The target is a MazF-family protein from Euryarchaeota, a relative of the toxins in MazE/MazF toxin–antitoxin systems. The site is a largely hydrophobic surface formed by several strands and the C-terminal helix, with a cluster of acidic residues at one edge.

Target sequence: MIIEQRDIVLIHFPFTDLSRTKKRPVLVVSSDEFNRLSEDVIVVQITSNLRSGFEEYNVRISNDDLEICYGKPIIPSIVKPYIIFSLDKGLIIKKIGKLNEDKFREVLEKLKEVIFPQ

Starting design, a helical minibinder of 74 residues: GKSIEEAAEELLEALEKAPEEDRSLVFIEFIRKNRKRFSRKEFEEIFRRAAKSGGPRQIRHFLAFFLAFLAEAS

The two are predicted to dock like this:
């Protein structure tokens, strides 16, 4: 499976006991070069709990923000750029879609704002 | 004050101690706590030194991402 930047993928969630199969969507933020060369990808969390975490730094996404959709439409969700981690590619179950470039840029801008607030 | 080498050792230790689910927030807090002390280029050097010091693969990849991210964000 080829994983590209801006892909939304369903994963086995790595932060809990894997014997309890918890499946979560994540957004791939690592470059295509990194993704080809590494056993890992860098991802940020997606959740349909729209009021989760730090609302100022959340980025709302909906199906209209997908450049590609590989199946059922996504429900309105948020991207939490501040929940970012390295993920073993073996934990990726399937591709859900690909976020459009404008919305992806918004995600990276929010990550920048989280790190260096004004 | 704290040197770049001391900051890199502190950062790596904090990331290794943190549960995986908390590592991004620990990282962000480290930067926010130290942002008046170090420039963006100095943070790049801190991350580079922390990544070269070893540690788990996922911490090294995490730091490598932010090295590239900061270089483009300047």
């Amino acid at each position: 499976m080829i994983i590209e930047q801006r892909d939304i993928v369903l994963i086995h969630f790595p932060f809990t006991d894997l014997s309890r199969t918890k499946k979560r969507p994540v957004l791939v933020v690592s470059s295509d070069e990194f993704n080809r060369l590494s056993e890992d990808v860098i991802v940020v969390q997606i959740t349909s709990n729209l009021r989760s975490g730090f609302e100022e730094y959340n980025v709302r996404i909906s199906n209209d923000d997908l450049e590609i959709c590989y199946g059922k439409p996504i429900i309105p969700s948020i991207v939490k750029p501040y929940i970012i981690f390295s993920l073993d590619k073996g934990l990726i179950i399937k591709k859900i879609g690909k976020l459009n470039e404008d919305k992806f840029r918004e995600v990276l801008e929010k990550l920048k704002e989280v790190i260096f607030p004004q | 004050g704290k040197s770049i080498e001391e900051a890199a050792e502190e950062l790596l230790e904090a990331l290794e101690k943190a549960p995986e689910e908390d590592r991004s927030l620990v990282f962000i807090e480290f930067i926010r706590k130290n942002r008046k002390r170090f420039s963006r280029k100095e943070f790049e050097e801190i991350f580079r030194r922390a990544a070269k010091s070893g540690g788990p693969r996922q911490i090294r990849h995490f730091l490598a991402f932010f090295l590239a991210f900061l270089a483009e964000a300047s």

The binder meets this site mainly through helices 2 and 4. None of these binders has been made or tried in a lab, so the structures and binding effects are all computed predictions. Each mutant is built from and compared with the working design, the best one so far.

## Mutant 1: Ser24Thr/Arg32Lys/Phe69Leu

Binder Ser24 hydrogen-bonds to the backbone of target Tyr82, and binder Arg32 to target Tyr57 and the Val114 backbone. Binder Phe69 rests on target Leu108, Leu111, Lys112 and Ile115. Together the mutations are predicted to weaken binding greatly, and they are dropped. No reliable bound structure emerges, so the cause is unclear, though lysine may fail to reproduce arginine's hydrogen bonds.

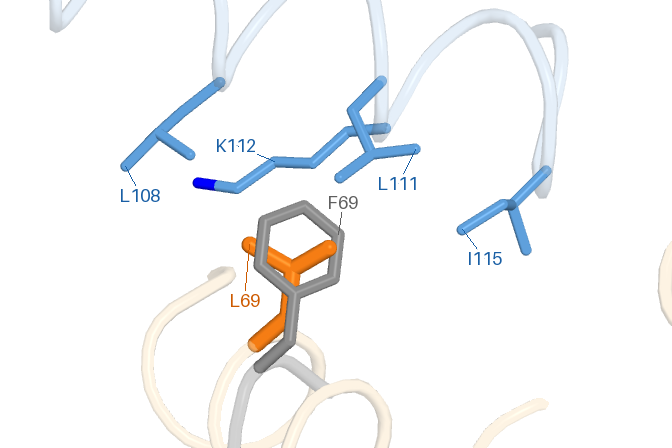
Phe69Leu, with the old side chain gray, the new one orange, and target Leu108, Leu111, Lys112 and Ile115 blue. The close-ups each come from a single predicted structure, whose polar contacts are dashed; the text counts only contacts that most of the models share.

## Mutant 2: Glu21Asp/Ile28Tyr/Phe69Ile

Binder Glu21 touches target Phe15, binder Ile28 lies against target Tyr82 and Val114, and binder Phe69 covers the target's C-terminal helix. This mutant is far inferior by the score and is discarded. Its placement is uncertain, but a bulky tyrosine might crowd the space that isoleucine fills.

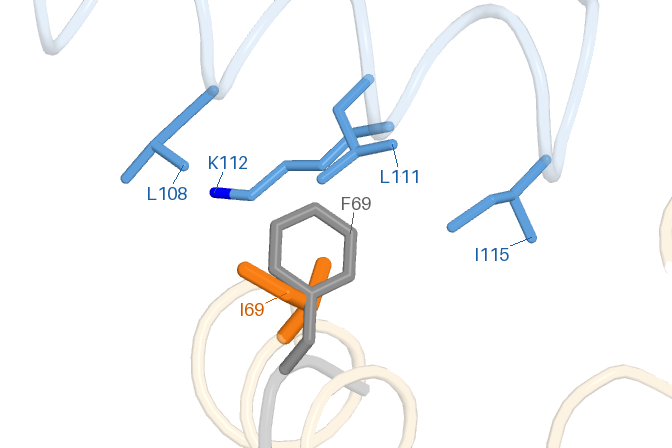
Phe69Ile beside target Leu108, Leu111, Lys112 and Ile115.

## Mutant 3: Ile28Leu/His61Leu/Phe65Leu

Binder Ile28, next to target Val114, changes along with two residues of helix 4. Of these, His61 touches target Phe34 and hydrogen-bonds to target Asp40, while Phe65 sits among target Val29, Ser30, Ile42, Ile84 and Leu111. The set is expected to hurt badly and is not kept. There is no dependable model of the complex. Plausibly, leucine supplies neither the hydrogen bond at 61 nor enough bulk at 65.

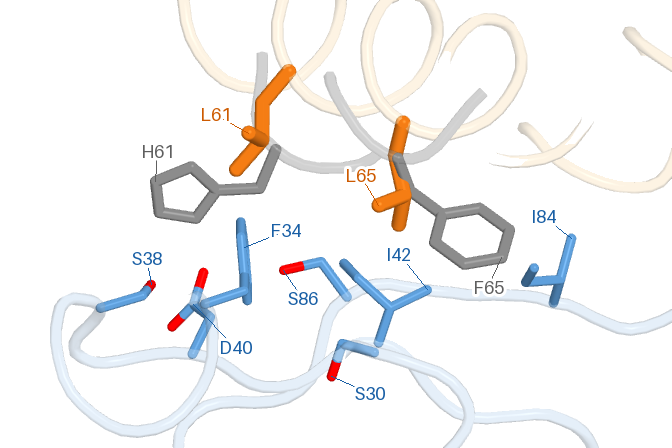
Phe65Leu and His61Leu near target Phe34, Asp40, Ile42 and Ile84.

## Mutant 4: Glu20Pro

Binder Glu20, near the start of helix 2, leans on target Phe15. Proline is predicted to strengthen binding greatly, and this becomes the working design. Pro20 touches the same residue, so the contacts alone don't explain the gain. Proline often suits the first turn of a helix and may stiffen it, and its ring may be a better neighbor for phenylalanine than a carboxylate is.

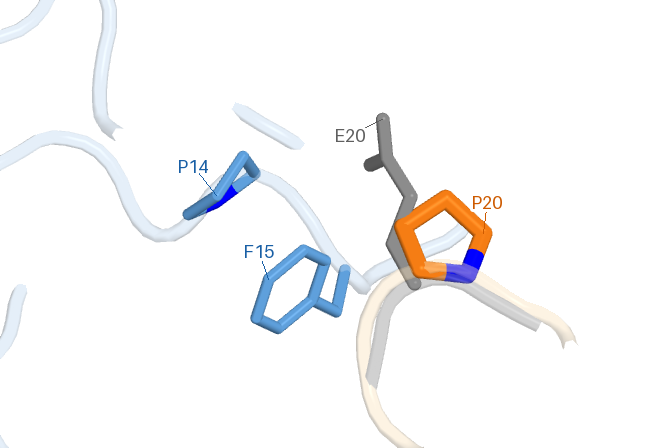
Glu20Pro next to target Pro14 and Phe15.

## Mutant 5: Ile28Met

Binder Ile28 contacts target Tyr82 and Val114 from helix 2. Methionine is predicted to be harmful, so isoleucine stays. Met28 trades target Tyr82 for Ile115, binder Leu25 loses target Ile83, and binder Arg32 loses its hydrogen bonds. Binder Arg40 also comes close to the like-charged target Lys112. The longer side chain seems to disturb how the binder seats, with effects well beyond its own position.

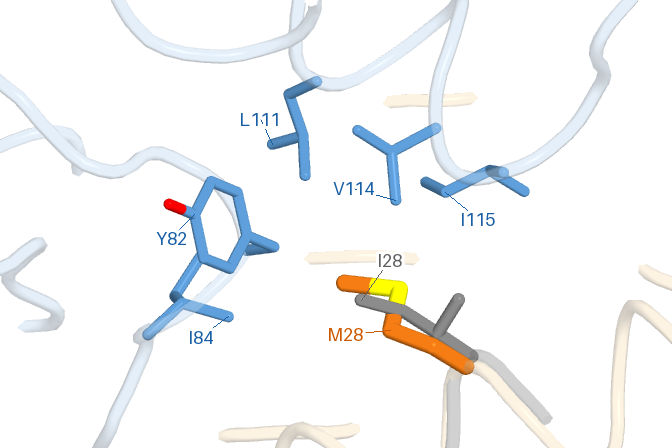
Ile28Met among target Tyr82, Val114 and Ile115.

## Mutant 6: Glu21Phe/Gln58Asn/Phe65Ile

Binder Glu21 and Gln58 touch target Phe15 and Ser86, respectively, and binder Phe65 occupies the hydrophobic patch around target Ile42. The combination is much inferior by the score and is set aside. The binder cannot be placed with confidence, and the smaller side chains at 58 and 65 are both reasonable suspects.

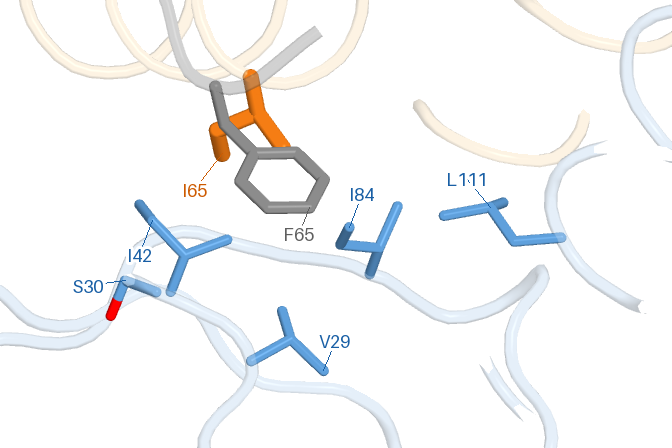
Phe65Ile facing target Val29, Ser30, Ile42, Ile84 and Leu111.

## Mutant 7: Glu21Lys/Arg57Ser/Phe62Trp

Binder Arg57 forms salt bridges with target Glu39, Asp40 and Asp88, while binder Glu21 and Phe62 meet target Phe15 and Ile84. These mutations are predicted to weaken binding sharply, and none is retained. The new contacts can't be trusted, but removing the acidic cluster's positive partner is probably costly, and tryptophan may be too large.

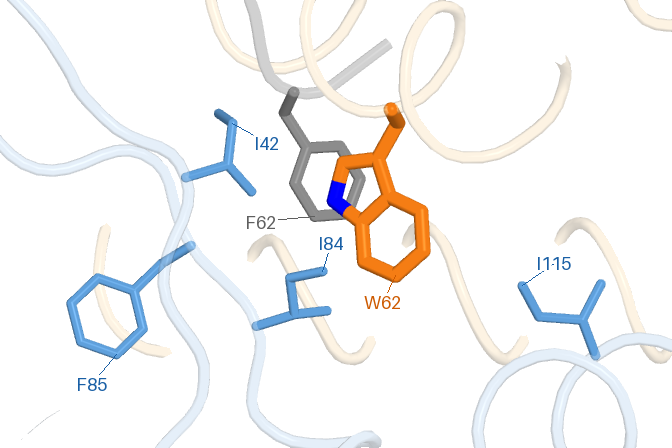
Phe62Trp, overlaid on the earlier design's pose, with target Ile42, Ile84, Phe85 and Ile115.

## Mutant 8: Phe43Tyr

Binder Phe43 reaches from helix 3 to target Phe116. The mutation is predicted to be harmless but brings no clear gain, so the working design stands. Tyr43 keeps the contact, which suggests that the ring does the work and the hydroxyl is simply accommodated.

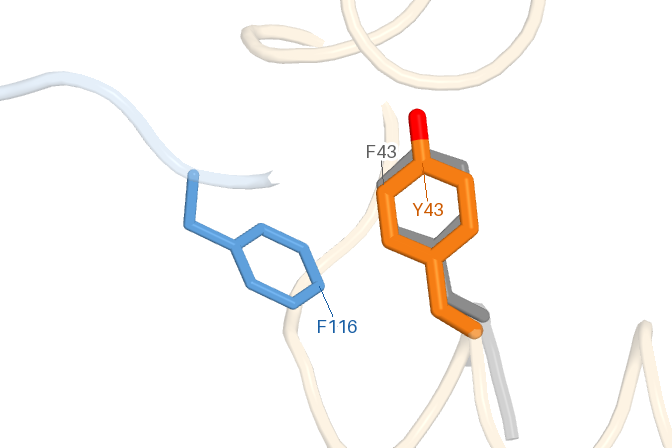
Phe43Tyr against target Phe116.

## Mutant 9: Lys2Met/Phe65Tyr/Phe69Ile

Binder Lys2 has no lasting contact with the target, whereas binder Phe65 and Phe69 span the surface from target Ile42 to Ile115. The trio is expected to hurt severely and is dropped. No convincing binding mode appears. One possibility is that the hydroxyl of Tyr65 lands in tight, mostly nonpolar surroundings without a partner.

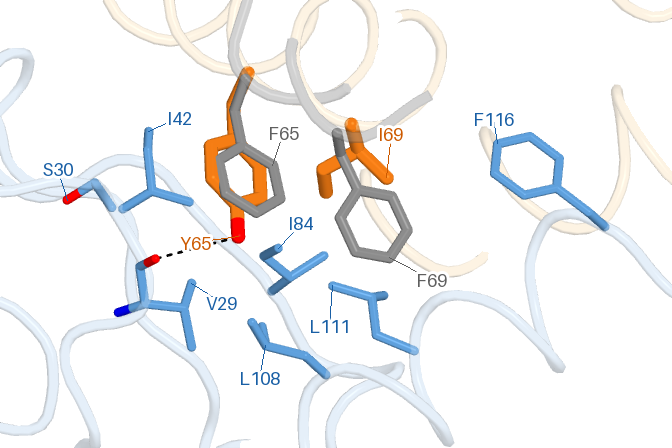
Phe65Tyr and Phe69Ile with target Val29, Ile42, Ile84, Leu108 and Leu111.

## Mutant 10: Glu21Asp/Ile31Leu/Arg32His

Binder Glu21 touches target Phe15, binder Ile31 meets target Ile115 and Phe116, and binder Arg32 links target Tyr57 to the Val114 backbone. The result is far inferior by the score and is not carried forward.

Asp21 keeps its contact, and binder Ser24 gains a hydrogen bond to the backbone of target Ile84. However, Leu31 loses target Phe116, and His32 holds the backbone bond but no longer bonds to target Tyr57. These losses may outweigh the gain, though their shares can't be separated.

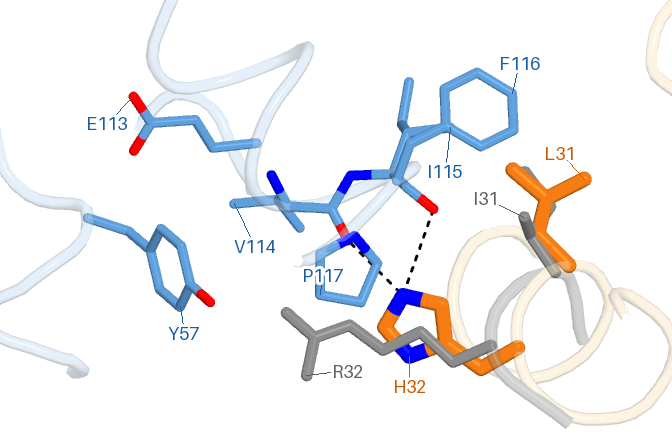
Arg32His and Ile31Leu near target Tyr57, Val114, Ile115, Phe116 and Pro117.

## Mutant 11: Ile28Leu/Gln58Trp/Leu70Lys

Binder Ile28, Gln58 and Leu70 lie against target Val114, Ser86 and Phe116, respectively. The mutations are predicted to be very harmful and are discarded. With the complex too uncertain to read, likely explanations include crowding by tryptophan and a new charge at a hydrophobic contact.

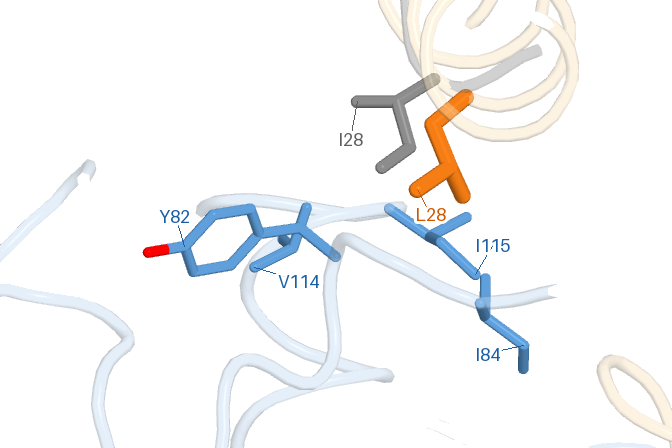
Ile28Leu, superimposed on the earlier design's pose, with target Tyr82, Ile84, Val114 and Ile115.

## Mutant 12: Arg32Lys/Phe43Tyr/Arg57Asn

Binder Arg32 hydrogen-bonds to target Tyr57 and Val114, binder Phe43 touches target Phe116, and binder Arg57 pairs with the acidic cluster. This set is predicted to weaken binding greatly and is left behind. Lys32 and Tyr43 only graze target Val114 and Phe116, and Asn57 finds no consistent partner. Since Phe43Tyr alone is neutral, losing one or both arginines is the likelier cause.

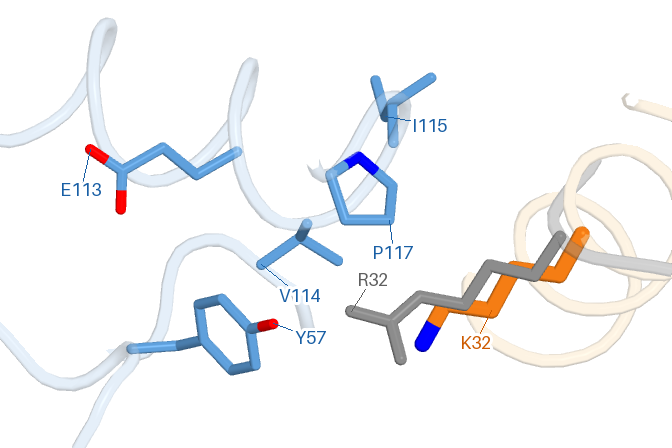
Arg32Lys beside target Tyr57, Val114 and Pro117.

## Mutant 13: Gln58Ala

Binder Gln58, on helix 4, rests against target Ser86. Alanine is expected to hurt a great deal, so glutamine remains. Ala58 merely brushes target Asp40 and Ser86. The penalty is larger than such a modest contact would suggest; perhaps glutamine's length and polarity help seat this end of the helix.

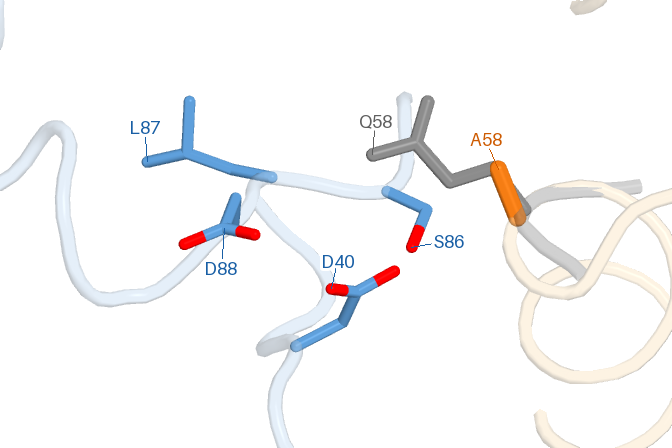
Gln58Ala near target Asp40, Ser86, Leu87 and Asp88.

## Mutant 14: Ile28Val/Gln58Met/Phe62Tyr

Binder Ile28 touches target Tyr82 and Val114, while binder Gln58 and Phe62 follow a target strand at Ser86 and Ile84. The mutant is greatly inferior by the score and is dropped. Its bound arrangement is unresolved. Lost packing at 28, a lost amide at 58 or a buried hydroxyl at 62 could each contribute.

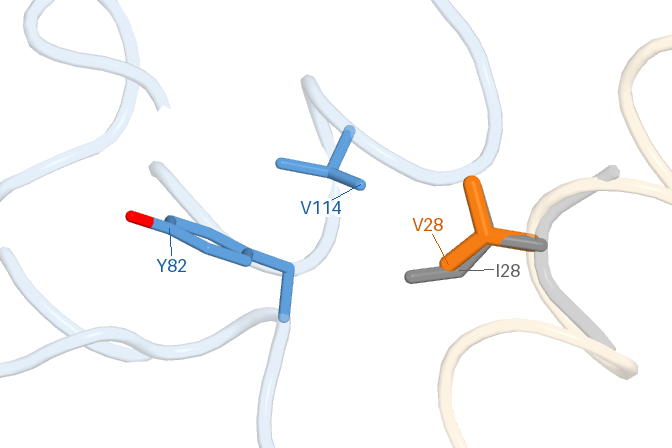
Ile28Val, placed on the earlier design's pose, with target Tyr82 and Val114.

## Mutant 15: Phe43His/Gln58Val/His61Trp

Binder Phe43 and Gln58 contact target Phe116 and Ser86, and binder His61 engages target Phe34 and Asp40. The combination is predicted to be highly harmful, leaving the working design unchanged. No trustworthy complex results. Valine may be too short at 58, as alanine seems to be, and tryptophan may not fit at 61.

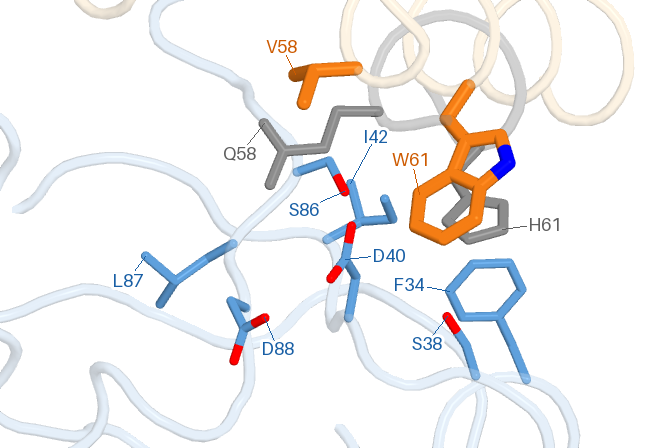
His61Trp and Gln58Val around target Phe34, Asp40, Ser86 and Asp88.

## Mutant 16: Glu21Met/His61Asn/Ala73Met

Binder Glu21 touches target Phe15, binder His61 hydrogen-bonds to target Asp40 beside Phe34, and binder Ala73, just past helix 4, meets target Lys112. The mutant is superior by the score and becomes the working design.

Met21 now reaches target Phe13 and Phe85 as well as Phe15. Asn61 preserves histidine's hydrogen bond and its contact with target Phe34, and Met73 adds target Phe116. Binder Ser24 also gains a hydrogen bond to the backbone of target Ile84. Flexible methionines fit well against aromatic rings, so wider hydrophobic coverage is a plausible reason, but no single mutation can be credited.

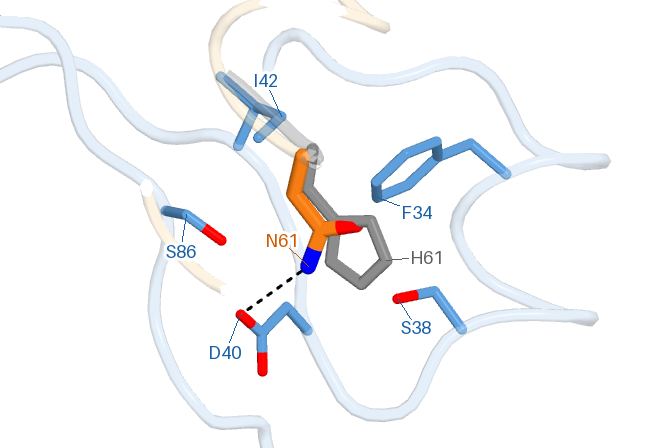
His61Asn with target Phe34, Ser38, Asp40, Ile42 and Ser86.

## Mutant 17: Arg40Thr/Gly54Ser/Phe69Ile

Binder Arg40 and Gly54 make no persistent target contact in the working design, while binder Phe69 lies on target Leu108, Leu111, Lys112 and Ile115. The set is expected neither to help nor to hurt, and it is not adopted.

Ile69 retains only target Lys112, and binder Phe43, Phe65 and Phe66 lose target Phe116, Ile84 and Leu111, respectively. Binder Phe27 and Ile28 both pick up target Ile115, which may compensate. This hints that the other mutations drive the losses in mutants 2 and 9, although the background differs.

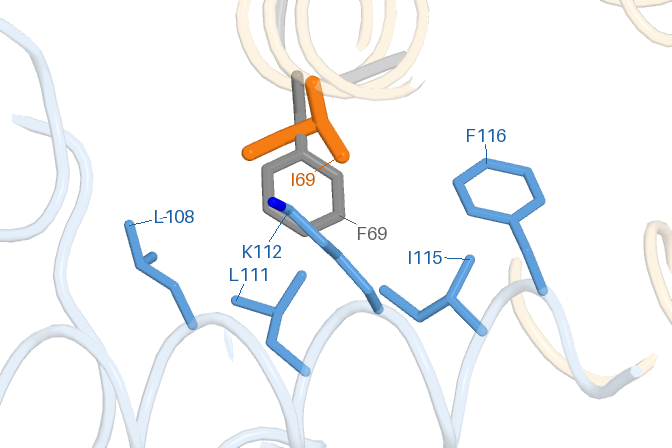
Phe69Ile alongside target Leu108, Leu111, Lys112, Ile115 and Phe116.

## What the predictions favor

The best design overall is mutant 16, which carries Glu20Pro/Glu21Met/His61Asn/Ala73Met. It is far superior to the start by the score, and its interface is modelled with confidence.

Final sequence: GKSIEEAAEELLEALEKAPPMDRSLVFIEFIRKNRKRFSRKEFEEIFRRAAKSGGPRQIRNFLAFFLAFLAEMS

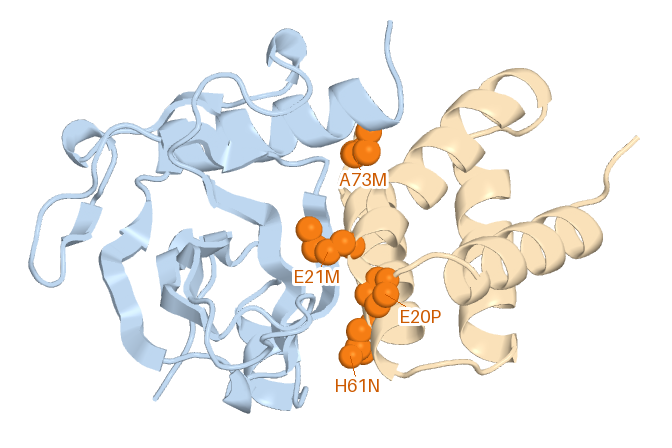
The final complex, with the target pale blue, the binder pale orange, and the side chains that differ from the start as orange spheres.

The predictions favor a hydrophobic center with specific polar contacts around it. Binder Phe62, Phe65 and Phe66 cover the surface around target Ile84, and isoleucine is preferred to methionine at binder position 28. Every mutant that replaces Phe65 fares much worse, though always alongside other mutations.

Around that center, the favored binder has Arg57 facing the acidic cluster, Ser24 and Arg32 bonding to the target backbone, Gln58 against target Ser86, and histidine or asparagine at 61 to hydrogen-bond with target Asp40. At the binder's edges, Pro20 gives the clearest single gain, and methionines at 21 and 73, introduced together with Asn61, reach the target's phenylalanines. Binder position 43 accepts tyrosine, and 69 tolerates isoleucine in at least one setting.

The predictions argue most directly against cutting binder Gln58 back to alanine or putting methionine at 28. The combined mutants also caution against removing binder Arg32 or Arg57, or reshaping the rings at 62 and 65, even with substitutions that look conservative.